The target was a glyoxalase from Gammaproteobacteria.

Target sequence: MIEINGIAHLGIRIANFDRSIGFYRSLGFELTRDDPAEGVVVLSHPSGVVLNLLDSATSDNGNRNILMDEEQLYPGLTHIALQVADIVTAQREITALGLVITEGPVRFGDGSVSIFFRDPDRNVIELTQPQDNTI

Starting minibinder sequence: QEFEELVEYYAEEYGEDMLYFYIYSIADALAEGDYEQFERFLRVLLKAGFSVEDIEELLRELGLEEYLSEFEEEAKEFLEQ

The predicted pose of the binder on its target:
Amino acid sequence: MIEINGIAHLGIRIANFDRSIGFYRSLGFELTRDDPAEGVVVLSHPSGVVLNLLDSATSDNGNRNILMDEEQLYPGLTHIALQVADIVTAQREITALGLVITEGPVRFGDGSVSIFFRDPDRNVIELTQPQDNTI
Amino acid sequence: QEFEELVEYYAEEYGEDMLYFYIYSIADALAEGDYEQFERFLRVLLKAGFSVEDIEELLRELGLEEYLSEFEEEAKEFLEQ
Repeated sequence: MIEINGIAHLGIRIANFDRSIGFYRSLGFELTRDDPAEGVVVLSHPSGVVLNLLDSATSDNGNRNILMDEEQLYPGLTHIALQVADIVTAQREITALGLVITEGPVRFGDGSVSIFFRDPDRNVIELTQPQDNTI
Repeated sequence: QEFEELVEYYAEEYGEDMLYFYIYSIADALAEGDYEQFERFLRVLLKAGFSVEDIEELLRELGLEEYLSEFEEEAKEFLEQ
């Protein structure tokens, strides 16, 4: 019926464009569109990941994630997972940037290994290394 | 002029937009009273070669002058540790 061919982008409402652009560029994203009239900045990664940063926020909620920083575990979109080839290198780079790894390294049942940290608006970012081919 | 040369050097090594991320993050940390975040990002900039005075100039350029007094006070306390 409906044929979905992939993810087009992730929309992120942000508090400050320069802050978020700088952060995502540190992860290898590039600014590919700046549209002040529509209040959107598009960041694109060579892997094909696309972020739409949106200026429609009316409050930063005290720099807290309205889902993940609550004591109650409400349903919702919890995080973005970005795939990396080498989690040890990724962990080293994140730490060198002054960012806090909030969880990990964690090995999951499928053999993947992940670390977690926050973007400037406290959105949860996962970097995950899939299990290597054992053949 | 000297300041502009330091920014150009940083842009070659790390990217100028990462510099703005750190400056806004320092301002956010001061606004929140999050001194651990303040010190982490201050340390990154100091290790990159920025002085306290350079960071104050960046705060001015980004329209963050309201944080200058608190920044100077907290940076002094950090450096005295």

Every structure and every effect on binding described here was computed, not measured.

## Variant 1: L68V

After L68V, the binder was predicted to hold the target more loosely than the starting design did. L68, in binder helix 5, had made no stable contact with the target, yet with valine there the complex could not be modelled reliably. The contacts did not explain this, and the edit was dropped.

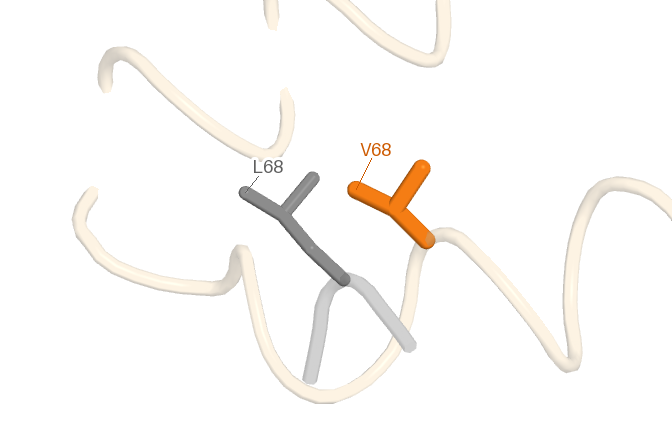
Binder edit L68V, with no target residue near enough to draw; close-ups show old side chains in gray, new ones in orange and target residues in blue. Throughout, dashed lines are the polar contacts of just the one model drawn; the description keeps to bonds found in a majority of the models.

## Variant 2: Y10F, D17S, M18V

Together, Y10F, D17S and M18V were a predicted upgrade to binding. In binder helix 2, D17 had lain against target G22 and formed a salt bridge with R25; serine gave these up and touched target I21. M18 had rested on target S26, whereas valine met both R25 and S26. Binder Q37 also gained a hydrogen bond to the target's G98 backbone, while position 10 stayed out of contact.

The compact valine may have seated the helix better, though no edit was isolated. All three were carried forward.

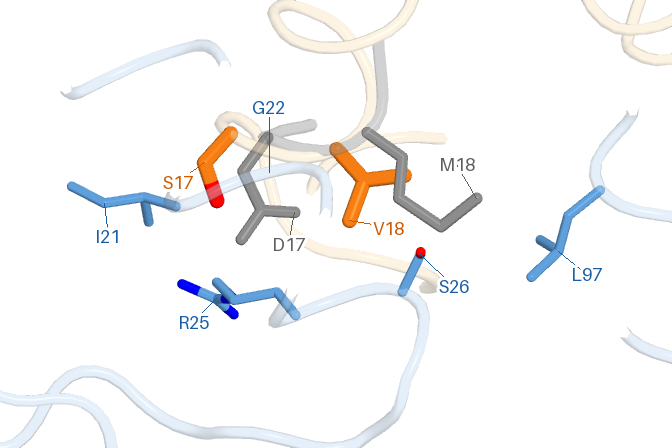
Binder edits D17S and M18V, with target I21, G22, R25, S26 and L97.

## Variant 3: Y20E, E32F

With Y20E and E32F introduced, the computed verdict was impairment, and no dependable binding arrangement emerged. In binder helix 2, Y20 had leaned on target D18, and E32 had hydrogen-bonded to target N63. Glutamate could have brought a repelling charge toward D18, and phenylalanine's side chain could not supply the hydrogen bond. Either might have mattered, and neither was kept.

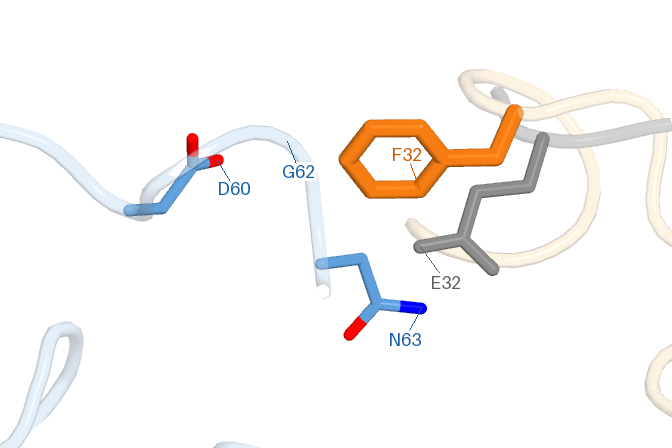
Binder edit E32F, with target D60, G62 and N63.

## Variant 4: R43A, E66K

After R43A and E66K, the modelled binder gripped more tightly than the best design so far. Neither position, in binder helices 3 and 5 respectively, made lasting contact with the target before or after, so the contacts left the gain unexplained. Both edits were kept.

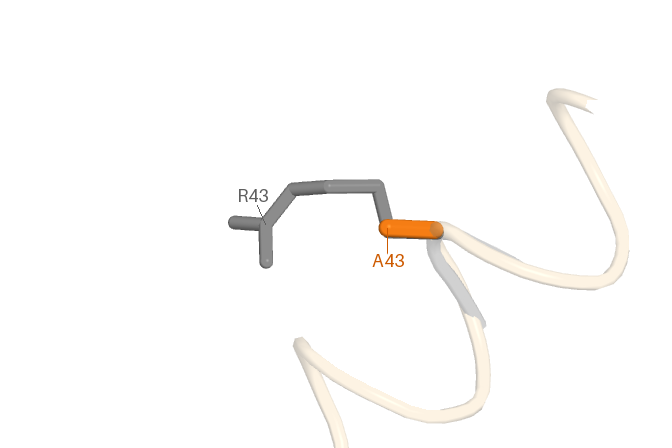
Binder edit R43A, with no target residue close enough to draw.

## Variant 5: F21W, Y22F, V44A

F21W, Y22F and V44A amounted to a large downgrade in predicted binding, leaving the binder's placement uncertain. Binder F21, in helix 2, had nestled among target R19, G22, F23, L99 and P120. Its neighbour Y22 had hydrogen-bonded to the target's L97 backbone, and V44 in helix 3 had grazed target A96, L97 and G98.

Tryptophan may have been too bulky for the site, phenylalanine lacked tyrosine's hydroxyl, and alanine offered less surface. Their effects could not be separated, and all were discarded.

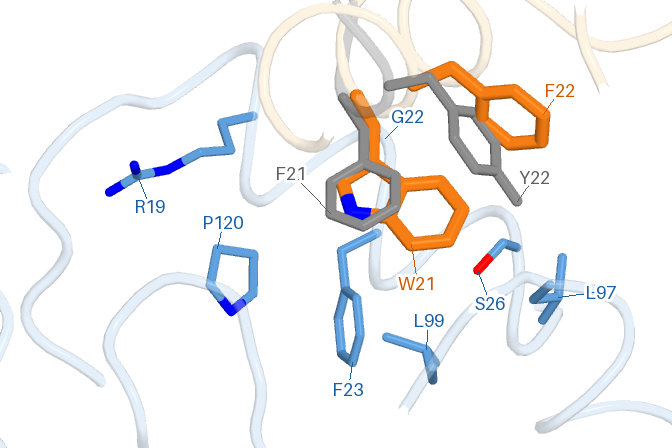
Binder edits F21W and Y22F, with target R19, G22, F23, S26, L97, L99 and P120.

## Variant 6: V18A, S25D, E32Q

For V18A, S25D and E32Q, all in binder helix 2, the predicted verdict was severe impairment, with no trustworthy model of the complex. V18 had sat against target G22, R25 and S26, which alanine would probably cover less well. Binder S25 had only brushed target R19, and E32 had been at the fringe of target G62 and N63. Lost packing was one plausible cause, and the set was rejected.

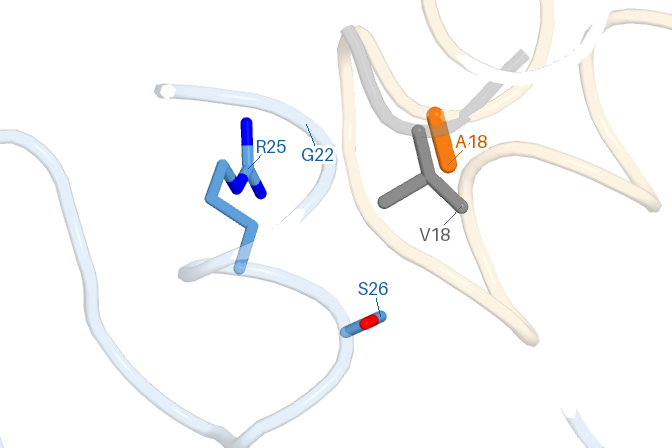
Binder edit V18A, overlaid on the earlier design's pose, with target G22, R25 and S26.

## Variant 7: L6K, A31E, L62K

After L6K, A31E and L62K, the binder was expected to hold on more tightly than the best design so far. None of the original residues had steadily touched the target, and positions 6 and 31 still did not. The new K62, in binder helix 4, formed a salt bridge with target D18. That pairing may have helped, as may replacing leucines with more soluble residues. All three were carried forward.

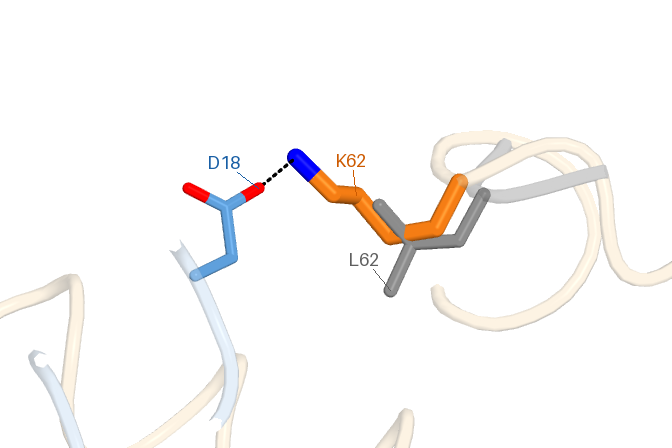
Binder edit L62K, with target D18.

## Variant 8: V18A, K62Y

V18A with K62Y was a steep downgrade in the prediction, and the binder's position became unreliable. Alanine shortened the side chain facing target G22, R25 and S26, while tyrosine removed the charge that had paired with target D18. Both variants containing V18A had now fared very poorly, which suggested that valine's bulk mattered, although each carried other edits. Neither edit was kept.

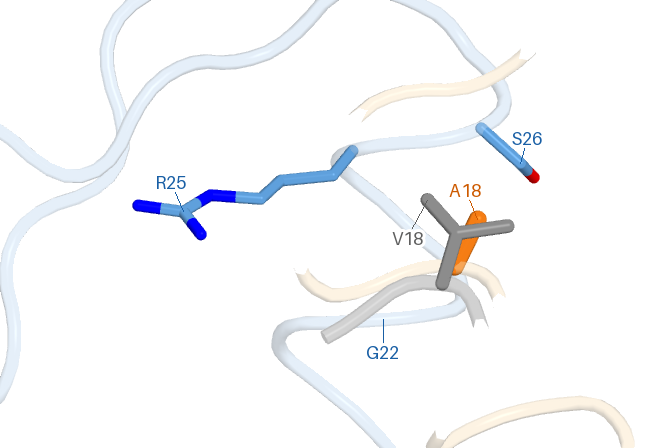
Binder edit V18A, with target G22, R25 and S26.

## Variant 9: F41H

When F41H was introduced, the computed verdict was impairment. F41, in binder helix 3, had covered target G98 and L99. Histidine stayed against G98 and hydrogen-bonded to its backbone, but lost L99. Elsewhere in the binder, R40 gained a hydrogen bond to that backbone as Q37 lost its own, and F21 made contact with target L99. The new polar bonds apparently did not compensate for losing a hydrophobic ring beside the leucine, and F41 stayed.

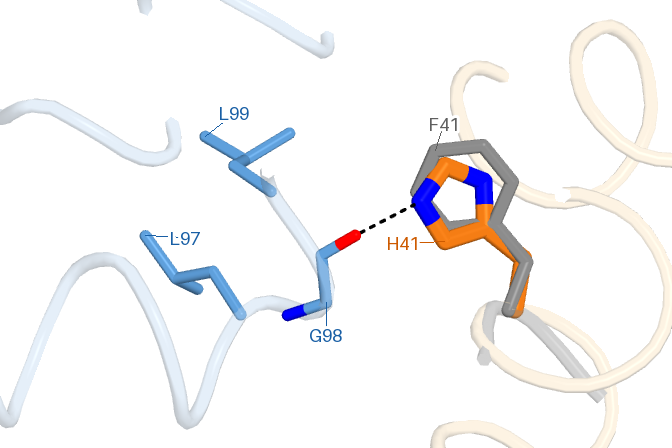
Binder edit F41H, with target L97, G98 and L99.

## Variant 10: A29L

After A29L, the predicted hold was tighter than that of the best design so far. Neither residue at this helix 2 position engaged the target consistently. Binder Y22 even lost its packing against target L97, and K62 lost its salt bridge with target D18, so that bridge looked dispensable. Leucine may have steadied the binder's own fold, but the contacts did not account for the gain. The edit was kept.

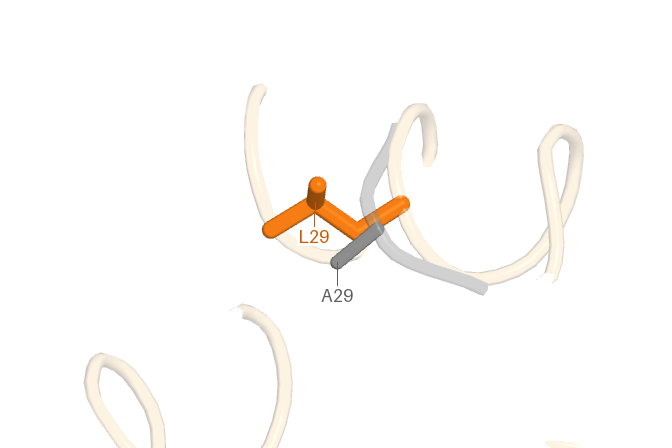
Binder edit A29L, with no target residue within drawing range.

## Variant 11: Y20D

Y20D was a neutral edit for predicted binding. Binder Y20 had by then no regular contact with the target, whereas aspartate lay against target D18, bringing like charges together. Binder E16 gained a backbone hydrogen bond with target R25, and F21 touched target L99, perhaps offsetting the repulsion. An acid here was thus tolerable, at least in this design, but it was not adopted.

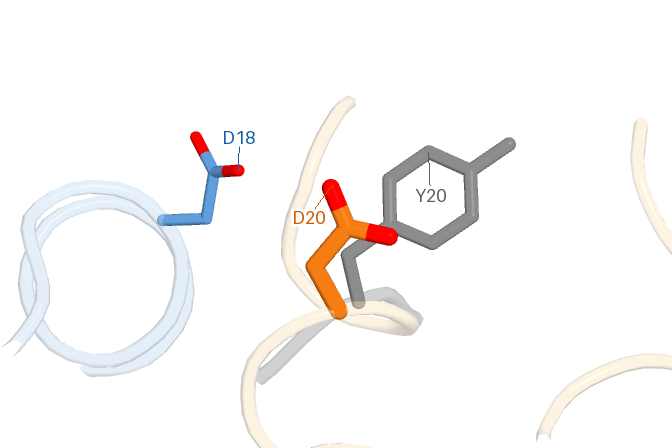
Binder edit Y20D, with target D18.

## Variant 12: Y14H, R40K, F41V

With Y14H, R40K and F41V, the modelled verdict was heavy impairment, and no convincing complex formed. Y14, in binder helix 1, had only skimmed target R25. In helix 3, R40 had lain along target G98 and V100, and F41 against G98 and L99. Lysine and valine preserved charge and hydrophobicity but lacked the broad, flat groups that may have suited this loop. All three edits were dropped.

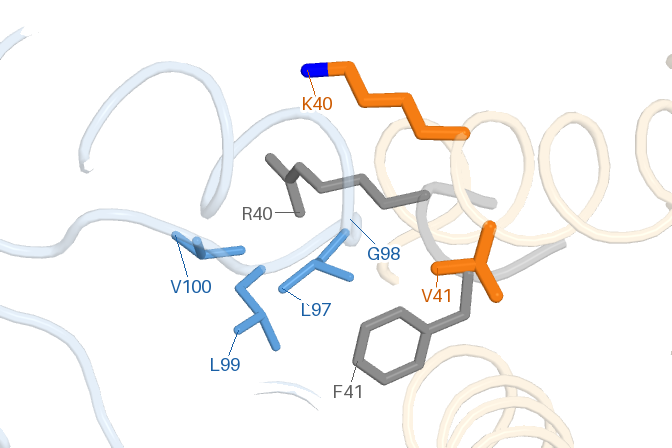
Binder edits F41V and R40K, with target L97, G98, L99 and V100.

## Variant 13: F38M, L68V

After F38M and L68V, the binder was predicted to hold about as tightly as the best design so far. These positions, in binder helices 3 and 5, had no persistent target contacts in either form. L68V had scored worse alone in the starting design, so its effect seemed to depend on the surrounding sequence. The pair was not carried forward.

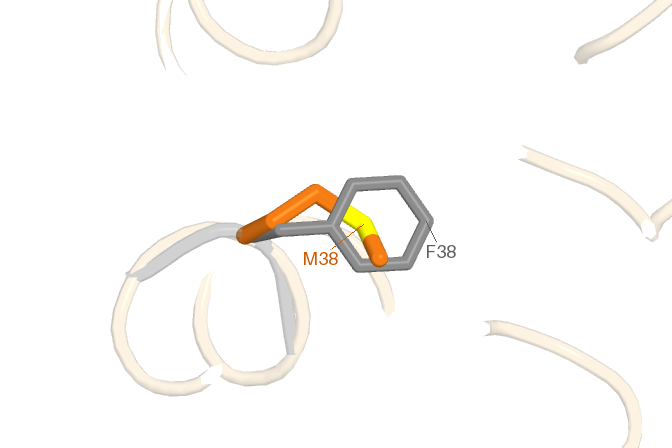
Binder edit F38M, with no target residue near enough to show.

## Variant 14: F21K, E32V, R40N

F21K, E32V and R40N made for a major predicted downgrade, without a credible bound arrangement. Lysine put a positive charge where the binder's ring had met target R19, G22, F23 and P120, a largely nonpolar site bordered by an arginine. Valine removed the side chain that hydrogen-bonded to target N63, and asparagine was probably too short to span target G98 and V100. Any of these could have contributed, and none was kept.

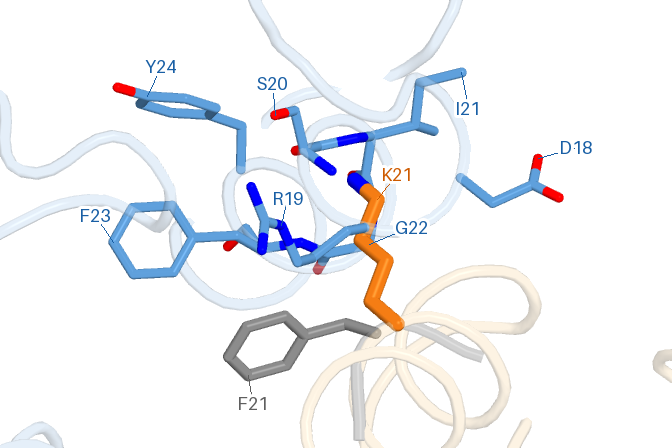
Binder edit F21K, overlaid on the earlier design's pose, with target D18, R19, S20, I21, G22, F23 and Y24.

## Variant 15: E32Q, L68V

Once E32Q and L68V were introduced, the predicted verdict was improvement. Like glutamate, binder Q32 rested against target N63 and hydrogen-bonded to it, while position 68 remained out of contact. An uncharged amide can both donate and accept hydrogen bonds, which may have suited the asparagine, but the unchanged contacts could not assign the credit. Both edits were carried forward, and the result made E32Q a less likely culprit in variant 6.

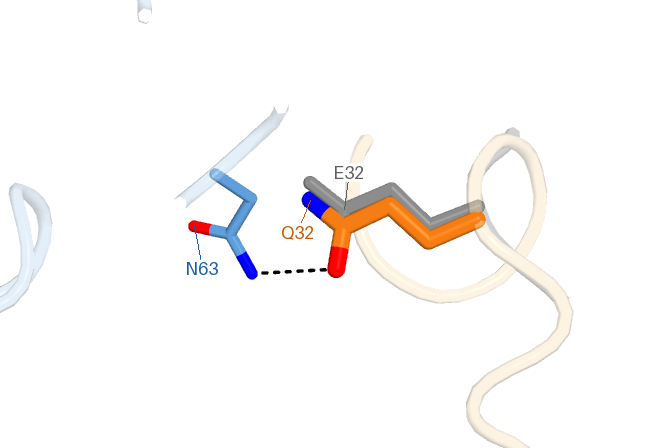
Binder edit E32Q, with target N63.

## Variant 16: Y14F, Y22F, Q37Y

After Y14F, Y22F and Q37Y, the computed hold was far looser than that of the best design so far, and the binding geometry was doubtful. Binder Y14 had been marginal to target R25, but Y22 and Q37 had hydrogen-bonded to the target backbone at L97 and G98, respectively. Removing the Y22 hydroxyl and replacing the Q37 amide with a bulky ring may have undone both links. The edits were discarded.

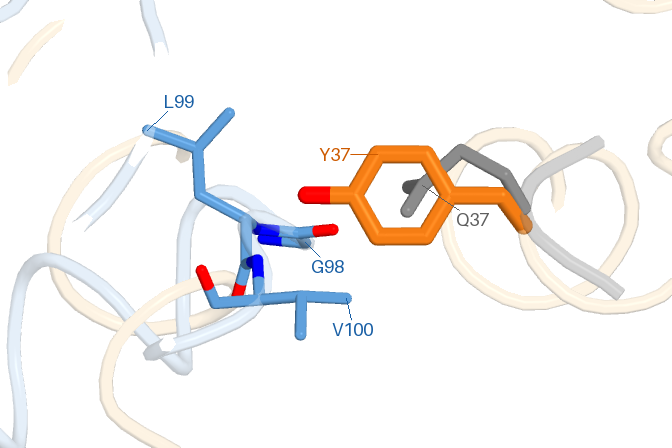
Binder edit Q37Y, overlaid on the earlier design's pose, with target G98, L99 and V100.

## Variant 17: F21L, Q37D, R40N

F21L, Q37D and R40N were a sharp downgrade to expected binding, again with no reliable placement. Leucine stayed hydrophobic but lacked the flat ring that had lain over target G22 and F23. Aspartate was shorter than binder Q37 and could not donate a hydrogen bond to the target's G98 backbone, and asparagine lacked R40's reach toward target V100. The cause was not isolated, and none was retained.

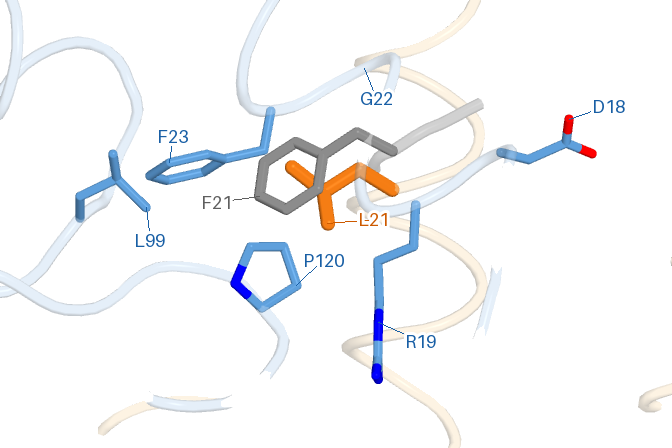
Binder edit F21L, with target D18, R19, G22, F23, L99 and P120.

## Variant 18: F41Q

For F41Q, the predicted verdict was severe impairment. Like histidine, glutamine touched target G98 and hydrogen-bonded to its backbone but lost L99. Binder R40 also lost target V100, while binder Y20, F21 and Q37 picked up target D18, L99 and V100, respectively. Both single edits at position 41 thus pointed to a need for hydrophobic bulk over an extra hydrogen bond. F41 was retained.

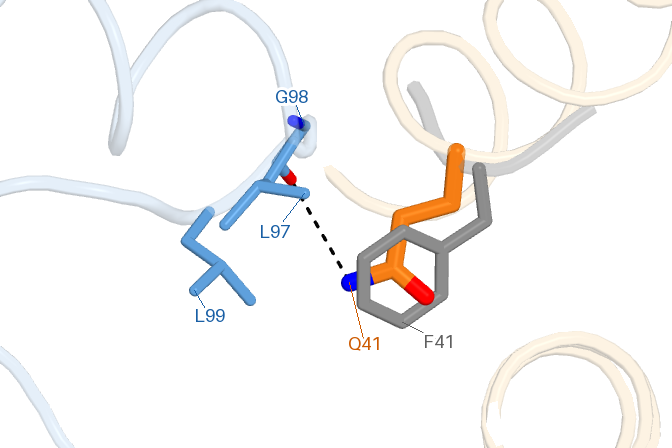
Binder edit F41Q, with target L97, G98 and L99.

## The resulting design

The best design overall was variant 15, predicted to bind far better than the start and with a confidently modelled interface. It carried L6K, Y10F, D17S, M18V, A29L, A31E, E32Q, R43A, L62K, E66K and L68V.

Final sequence: QEFEEKVEYFAEEYGESVLYFYIYSIADLLEQGDYEQFERFLAVLLKAGFSVEDIEELLREKGLEKYVSEFEEEAKEFLEQ

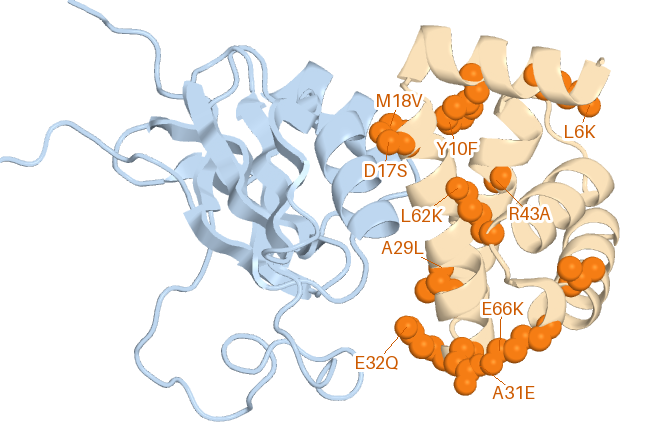
The whole final complex, with the target in pale blue, the binder in pale orange and side chains that differ from the start as orange spheres.

## What the predictions favored

The predictions favored a binder whose helices 2 and 3 covered the target helix around D18 to S26 and the stretch from L97 to V100. Along that target helix, they favored phenylalanine at binder position 21, against R19, G22, F23 and P120, and a compact valine at 18, against R25 and S26. Binder Y24 lay over target N16, D18 and R19, and D28 paired with target R19, though neither was ever varied.

At the second stretch, the clearest preference was for a hydrophobic ring at binder position 41, against target G98 and L99. Around it, binder Y22 and Q37 hydrogen-bonded to the target backbone at L97 and G98, the long R40 reached target V100, and the small hydrophobic V44 met target L97. Binder position 32 suited a polar partner for target N63, with glutamine in the best design.

The main thing to avoid was a polar residue at binder position 41, even one that gained a hydrogen bond. Replacing F21 or R40, shrinking V18, or removing the hydrogen-bonding groups of Y22 and Q37 also looked risky, although that evidence came only from combined edits. Salt bridges from binder positions 17 and 62 were not required, and some predicted gains came from positions outside the interface, for reasons the contacts did not reveal.